# Designing a minibinder against a bacterial peroxiredoxin

The target is a peroxiredoxin of the SACOL1771 subfamily from Bhargavaea beijingensis. Its binding site is a largely hydrophobic surface of helices and strands, bordered by loops carrying several lysines.

Target sequence: MAMGKKEIKIVWTGGVAGSGKLEGEYLKTELAIPRSYKGSGEGSEPMELLVSAAATCYIATLTSILENRKLPVEDVTMDSEIEASKEGMKITHVPQIALSADATEEQRQAAEKAMELADKACTVGNLLEKAGAEIDIRGLVLNR

Starting binder, 64 residues with two helices: MSSGEGEYDLEKMLKFAEKLEKLLDEELEKMEKNGGSPMIISQLDAAKAAAKVLKMMLKIALSS

This is the structural model for those sequences.
Amino acid sequence: MAMGKKEIKIVWTGGVAGSGKLEGEYLKTELAIPRSYKGSGEGSEPMELLVSAAATCYIATLTSILENRKLPVEDVTMDSEIEASKEGMKITHVPQIALSADATEEQRQAAEKAMELADKACTVGNLLEKAGAEIDIRGLVLNR
Amino acid sequence: MSSGEGEYDLEKMLKFAEKLEKLLDEELEKMEKNGGSPMIISQLDAAKAAAKVLKMMLKIALSS
């Protein structure tokens, strides 16, 4: 039994205006080239897939840190974006950590620190930076 | 340099995607050898999928 190995399959049909299918164990989606590059736009495009992978690594890492520290987290939501420009590729994560109404200031500060620690610990994010991308975290901690 | 109409350099993006895929392959090999976390392996596999699709799209765009 492979120790955690995951595989994906991609099948692309046609050219720029064509379509693809991506299939893994749980990730199954249609792929398309964006309309800005003369594609159909009827599917996930590579930048969306890339930011999704980065965001998944970050929020999973953040959630693990919050849980290990036993913080009174009610939920975590996150918006992420990716931008490619002449200056390079930049990914921004905007997590929002909702703590219980009776969370202490010390617990709030620990949640804020967890966002920084997650950035340092996220393996996918670290490899993206090694490849030349910039990762920026602009998170928020809220009380319910 | 001065001839670009696009917002970004497709050839530089292809080099980024190639480097990223190489780094992901190396990390996945380490995880397989050392028995890494299934969650981290899944995350690395998702990023590898994104890198592969990005490479394919850029090659198509550069050929047109």
């Amino acid at each position: 039994m492979a120790m955690g190995k995951k595989e994906i399959k991609i099948v692309w049909t046609g050219g720029v205006a064509g379509s693809g299918k991506l299939e893994g164990e749980y990730l199954k989606t249609e792929l398309a080239i964006p309309r800005s590059y003369k594609g159909s736009g009827e599917g996930s495009e590579p930048m969306e897939l890339l930011v999704s992978a980065a965001a998944t690594c970050y929020i999973a890492t953040l959630t693990s840190i919050l849980e290990n520290r036993k913080l009174p987290v009610e939920d975590v939501t996150m918006d992420s974006e990716i931008e490619a420009s002449k200056e390079g590729m930049k990914i921004t994560h905007v997590p929002q950590i909702a703590l219980s109404a009776d969370a202490t200031e010390e617990q709030r500060q620990a949640a804020e620190k967890a966002m920084e620690l997650a950035d340092k610990a996220c393996t996918v994010g670290n490899l993206l930076e090694k490849a030349g991308a910039e990762i920026d975290i602009r998170g928020l901690v809220l009380n319910r | 340099m001065s001839s670009g109409e696009g917002e970004y350099d497709l050839e530089k993006m292809l080099k980024f995607a190639e480097k990223l895929e190489k780094l992901l392959d190396e990390e996945l090999e380490k995880m397989e050898k050392n028995g890494g976390s299934p969650m981290i392996i899944s995350q690395l596999d998702a990023a590898k999928a994104a890198a592969k699709v990005l490479k394919m799209m850029l090659k198509i765009a550069l050929s047109s």

Binder helix 1 lays Phe16, Leu20, Leu23 and Leu24 against the region around target Leu127 and Ala131, while helix 2 runs past target Cys57, Leu49 and Pro46. Below, residues belong to the binder unless marked as the target's.

All structures and outcomes here come from computation, not from measurement. Each mutant is built from and compared with the working design, the best so far.

## Phe16 to His, Leu23 to Met, Leu24 to Ser, Ala47 to Gly

Where these mutations are made, predicted affinity drops steeply, so the starting design stays. The mutant cannot be placed reliably on the target. Originally, Phe16 sits among target Leu50, Met89, Ala131 and Ala133, while Leu23, Leu24 and Ala47 meet target Ala131, Leu127 and Val124, respectively. Polar replacements probably suit this greasy surface poorly, and glycine may loosen helix 2.

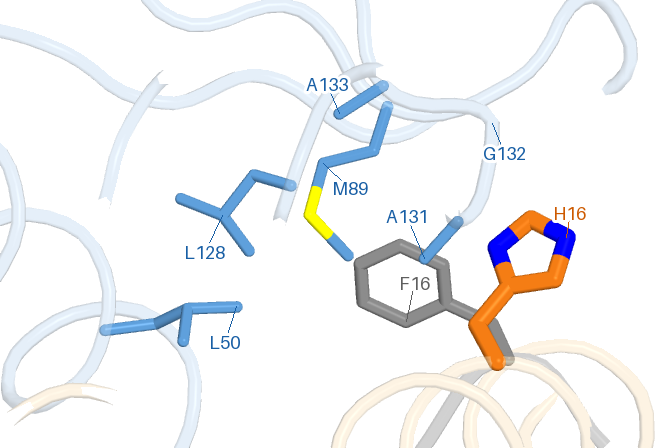
Phe16 to His, with the old side chain gray, the new one orange, and target residues including Leu50, Met89 and Ala131 blue. Each close-up shows one of several predicted models, with close polar atoms joined by dashes; only those that persist from model to model count as bonds in the text.

## Tyr8 to His, Lys19 to Tyr, Ser42 to Thr, Met56 to Phe

Predicted binding after these mutations is far weaker, and they are discarded. In the working design, Tyr8 touches target Ala84 and Ser85, Lys19 hydrogen-bonds to the backbone of target Lys130, and Met56 rests on target Ile10 and Trp12. Rigid rings may fit badly where flexible chains lie, but the mutant yields no dependable complex to inspect.

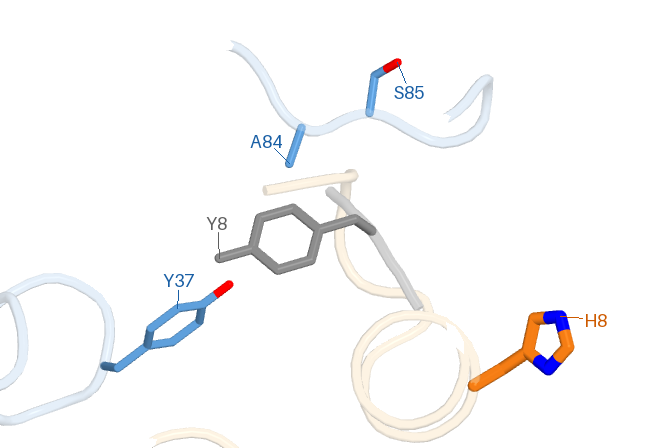
Tyr8 to His, overlaid on the earlier design's pose, beside target Tyr37, Ala84 and Ser85.

## Met31 to Ala, Gly35 to Asn, Lys52 to Ser, Val53 to Ala

When this set is applied, binding is expected to persist about unchanged, and the working design stays. Positions 31, 35 and 52 have no lasting target contact. Shrinking Val53 trades target Ile10, Leu31 and Leu49 for target Pro46, suggesting that valine's extra methyl groups are dispensable.

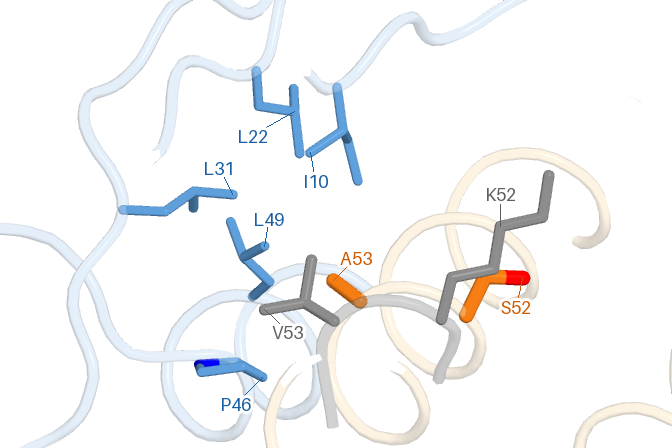
Val53 to Ala and Lys52 to Ser, with target Ile10, Leu31, Pro46 and Leu49.

## Glu7 to Lys, Ser37 to Asp, Gln43 to His, Val53 to Ala

With these mutations, computed affinity is roughly preserved, and none is kept. His43 meets target Cys57 as glutamine does, and Ala53 only grazes target Ile10 and Leu49. Phe16 gains target Leu128 while Tyr8 leaves target Ala84 and Ser85, so gains and losses may cancel.

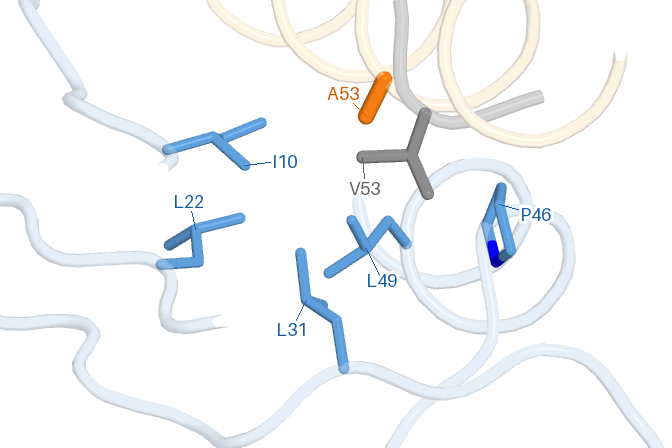
Val53 to Ala amid target Ile10, Leu22, Leu31, Pro46 and Leu49.

## Glu7 to Lys, Tyr8 to Phe, Lys19 to Ala, Gln43 to Asp

Modelled binding after these changes is weaker, so they are dropped. Phe8 disengages from the target, and Ala19 cannot donate lysine's hydrogen bond to the backbone of target Lys130. Asp43 still touches target Cys57 but brings a charge that may be costly to bury. Any of these could contribute.

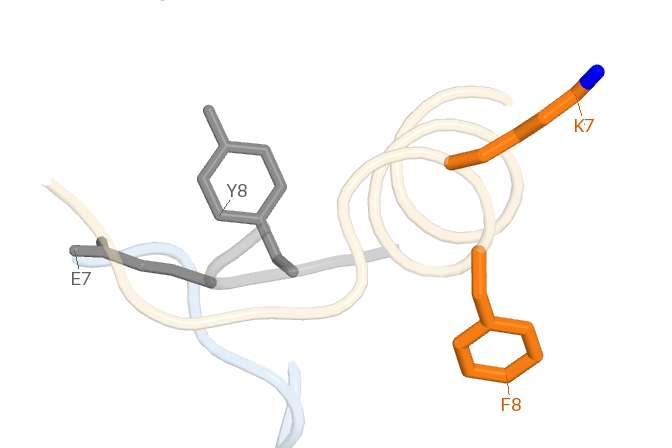
Tyr8 to Phe and Glu7 to Lys, with the old binder overlaid on the new pose.

## Asp9 to Ile, Gln43 to His

When this pair is applied, binding is predicted to strengthen, and the mutant becomes the working design. Asp9 has no stable partner, whereas Ile9 lies against target Ala84, Ser85 and Lys86. Glu5 and Tyr8 also reach that lysine, and His43 keeps target Cys57. New nonpolar packing early in helix 1 is a plausible cause, though neither mutation is tested alone.

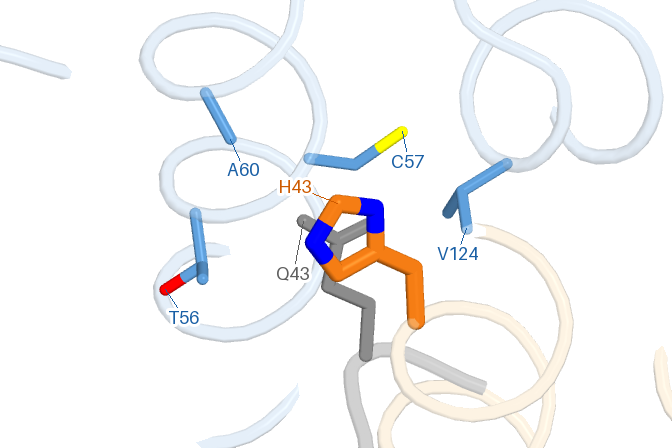
Gln43 to His beside target Thr56, Cys57, Ala60 and Val124.

## Ile9 to Asp, His43 to Gln, Met57 to Trp, Lys59 to Arg

Where these four are made, predicted affinity falls sharply, and the mutant is set aside. No trustworthy bound arrangement emerges. Besides undoing the previous pair, it puts a bulky indole where Met57 fits among target Trp12, Leu31, Ile33 and Pro46. Crowding there may compound the reversals.

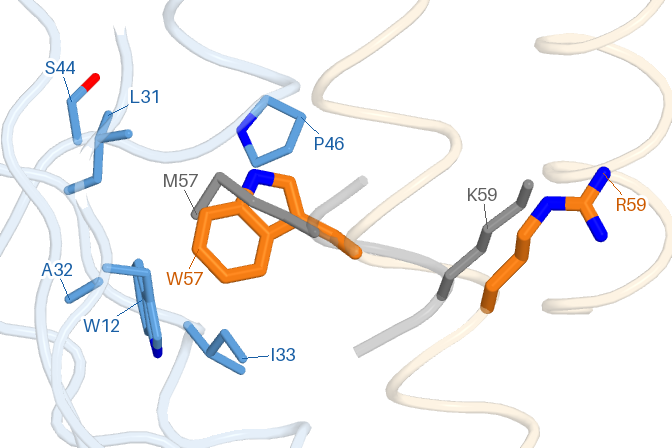
Met57 to Trp and Lys59 to Arg, with target Trp12, Leu31, Ile33 and Pro46.

## Ile40 to His

Computed binding after Ile40 to His is weaker, so isoleucine stays. From early in helix 2, Ile40 presses against target Thr123, which histidine only brushes. Met1 also loses target Tyr37, although Asp45 gains a hydrogen bond to the backbone of target Lys6. This lone mutation suggests that an aliphatic side chain covers the threonine better than a polar ring.

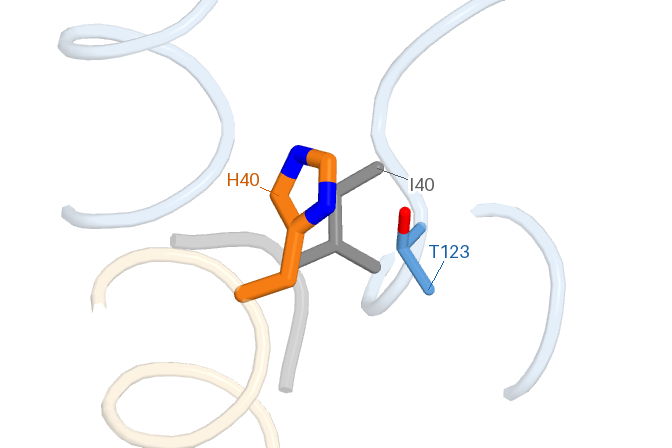
Ile40 to His next to target Thr123.

## Gly6 to Asp, Glu32 to Tyr, Asp45 to Asn, Val53 to Ala

With this set applied, the hold on the target is expected to strengthen, and all four mutations are carried forward. Tyr32 reaches target Gly4 and Lys5, Asn45 settles against target Lys6, and Ala53 exchanges target Ile10 and Leu49 for target Pro46. Nearby, Lys52 gains target Ile8 and Met56 gains target Trp12, so helix 2 may seat more closely. Asp6 has no lasting contact. Ala53 also appears in two earlier neutral mutants, so it cannot simply take the credit.

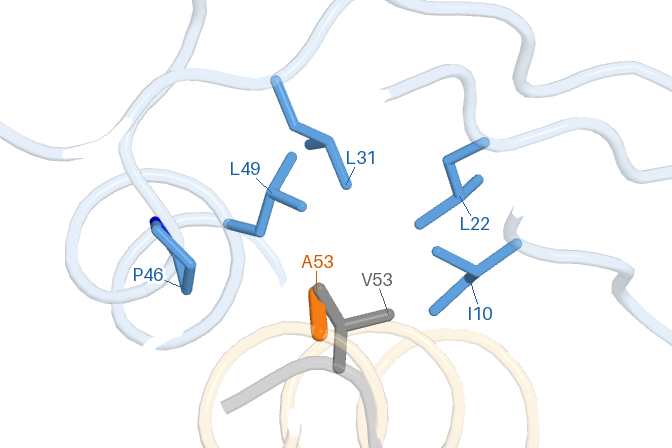
Val53 to Ala, with target Ile10, Pro46 and Leu49.

## Ala61 to Val

Where Ala61 to Val is made, predicted affinity climbs, and valine joins the working design. At the end of helix 2, alanine scarcely reaches target Val16 and Ile33. Valine nestles against target Ile33 and Tyr37, probably because its added methyl groups fill a hydrophobic gap beside this loop.

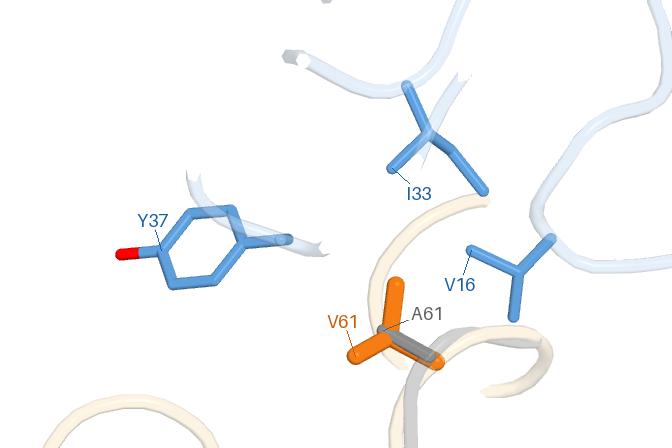
Ala61 to Val near target Val16, Ile33 and Tyr37.

## Leu10 to Phe, Lys12 to Glu

Modelled binding after this pair is about the same, and neither is adopted. Phe10 keeps leucine's contact with target Tyr37, while Val61 loses its own. Glu12 gives up target Lys86 and Gly88. The contacts do not explain why these losses cost so little.

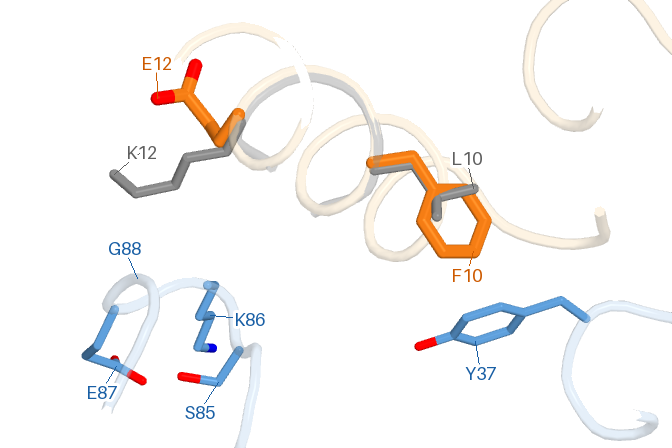
Lys12 to Glu and Leu10 to Phe, with target Tyr37, Lys86 and Gly88.

## Tyr32 to Glu

When Tyr32 reverts to Glu, predicted binding persists essentially unchanged, and the working design keeps tyrosine. The ring covers target Met3, Gly4 and Lys5, whereas glutamate only skims that lysine and Ile41 picks up target Gly4. Tyr32 therefore seems unnecessary for the earlier gain: a visible contact need not be a valuable one.

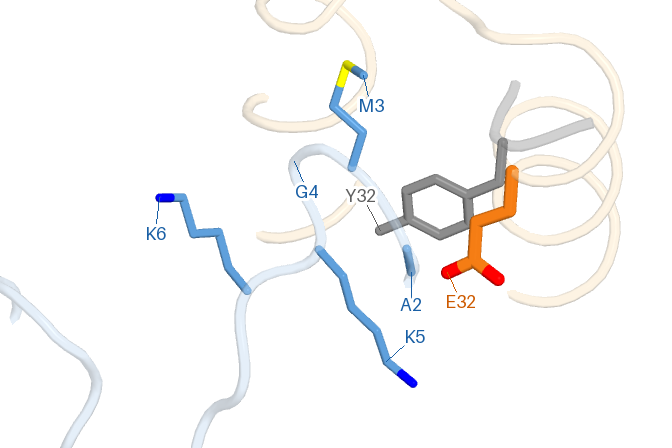
Tyr32 to Glu alongside target Ala2 through Lys6.

## Met1 to Asn, Glu18 to Lys, Met39 to Gln, Ala50 to Gly

Where these mutations are made, computed affinity is largely preserved, and the working design stands. Asn1 releases target Val16 and Lys38, and Gly50 has little of alanine's contact with target Leu49 and Leu50. New contacts of Leu20 with target Leu50 and of Ala46 with target Ala53 may compensate.

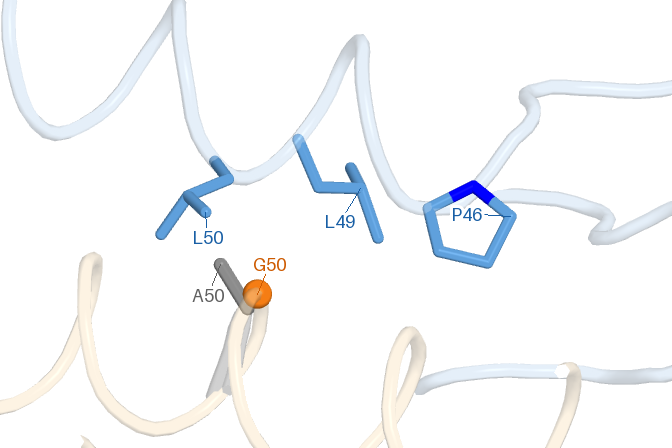
Ala50 to Gly facing target Pro46, Leu49 and Leu50.

## Leu10 to Ile, Ala53 to Leu

Predicted binding after these two is weaker, so both are dropped. Ile10 still meets target Tyr37, and Leu53 adds target Ile10, Leu22 and Leu31 while retaining target Pro46. A space that accepts alanine or valine may be too tight for leucine, propping helix 2 outward. The altered branching at position 10 could also contribute.

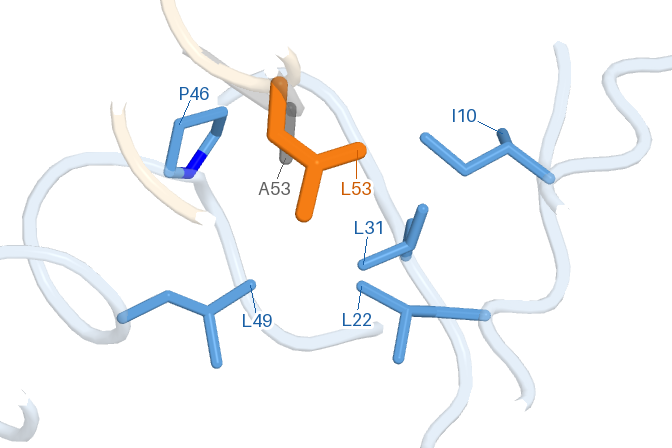
Ala53 to Leu among target Ile10, Leu22, Leu31 and Pro46.

## Ile9 to Gln, Ala49 to Arg, Leu54 to Phe, Met56 to Asn

When these are applied, binding is expected to weaken greatly, and none is retained. Gln9 loses target Ala84 and Ser85, and Asn56 loses target Ile10 and Trp12. Arg49 adds a hydrogen bond to the backbone of target Lys6, and Phe54 reaches target Met89. Lost hydrophobic packing may outweigh these additions, or the larger side chains may crowd the interface.

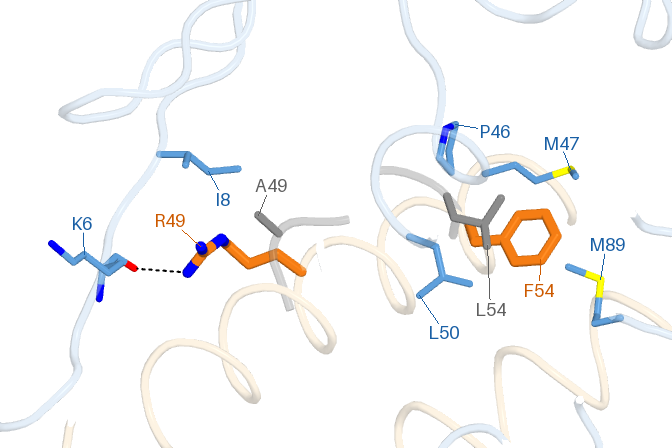
Leu54 to Phe and Ala49 to Arg, with target Lys6, Ile8, Pro46, Met47 and Met89.

## Ile9 to Leu, Lys12 to Arg, Phe16 to Leu, Lys52 to Tyr

Where these mutations are made, predicted affinity declines, and they are discarded. Leu9 loses target Lys86, although Arg12 hydrogen-bonds to its backbone, and position 52 shifts from target Ile8 to target Ile10. Leu16 no longer reaches target Leu50 or Leu128. It may underfill the space phenylalanine occupies, but its effect is not isolated.

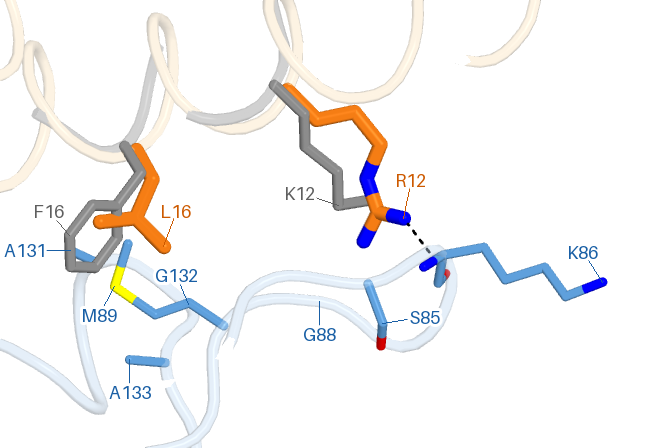
Phe16 to Leu and Lys12 to Arg, with target Lys86, Met89, Ala131 and Ala133.

## The resulting design and what this target wants

The best design is the Ala61 to Val mutant, which also carries Gly6 to Asp, Asp9 to Ile, Glu32 to Tyr, Gln43 to His, Asp45 to Asn and Val53 to Ala. It is predicted to bind far better than the start, with a confidently modelled interface.

Final sequence: MSSGEDEYILEKMLKFAEKLEKLLDEELEKMYKNGGSPMIISHLNAAKAAAKALKMMLKIVLSS

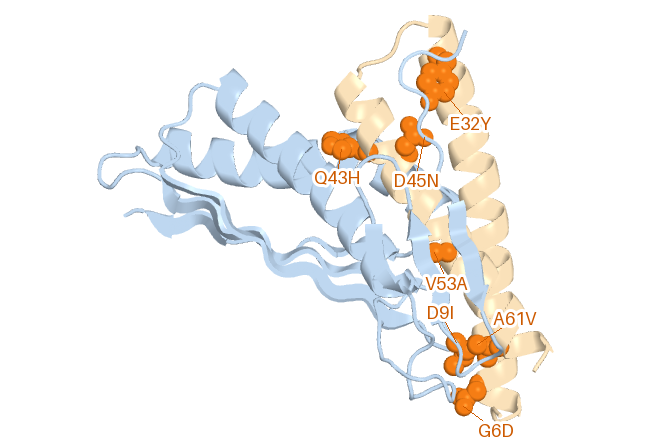
The final complex, with the target pale blue, the binder pale orange and side chains changed from the start as orange spheres.

The predictions favor a hydrophobic face across both helices. On helix 1, that means aliphatic Ile9 by target Ala84, aromatic Phe16 by target Leu50 and Met89, and leucines at 20, 23 and 24 around target Leu127 and Ala131. At the edges, Lys19 donates a hydrogen bond to the target backbone, and Glu5 forms a salt bridge with target Lys86.

On helix 2, they favor small side chains at 47, 49, 50 and 53, followed by leucine at 54 and flexible methionines at 56 and 57. The clearest evidence, from single mutations, supports branched aliphatic residues near both ends: Ile40 on target Thr123, and Val61 on target Ile33 and Tyr37. Position 32 is forgiving.

The predictions disfavor histidine at 40. More tentatively, since these changes come in groups, they argue against polar residues at 9, 16, 24 and 56, removal of Lys19, and bulky replacements at 49, 53, 54 and 57.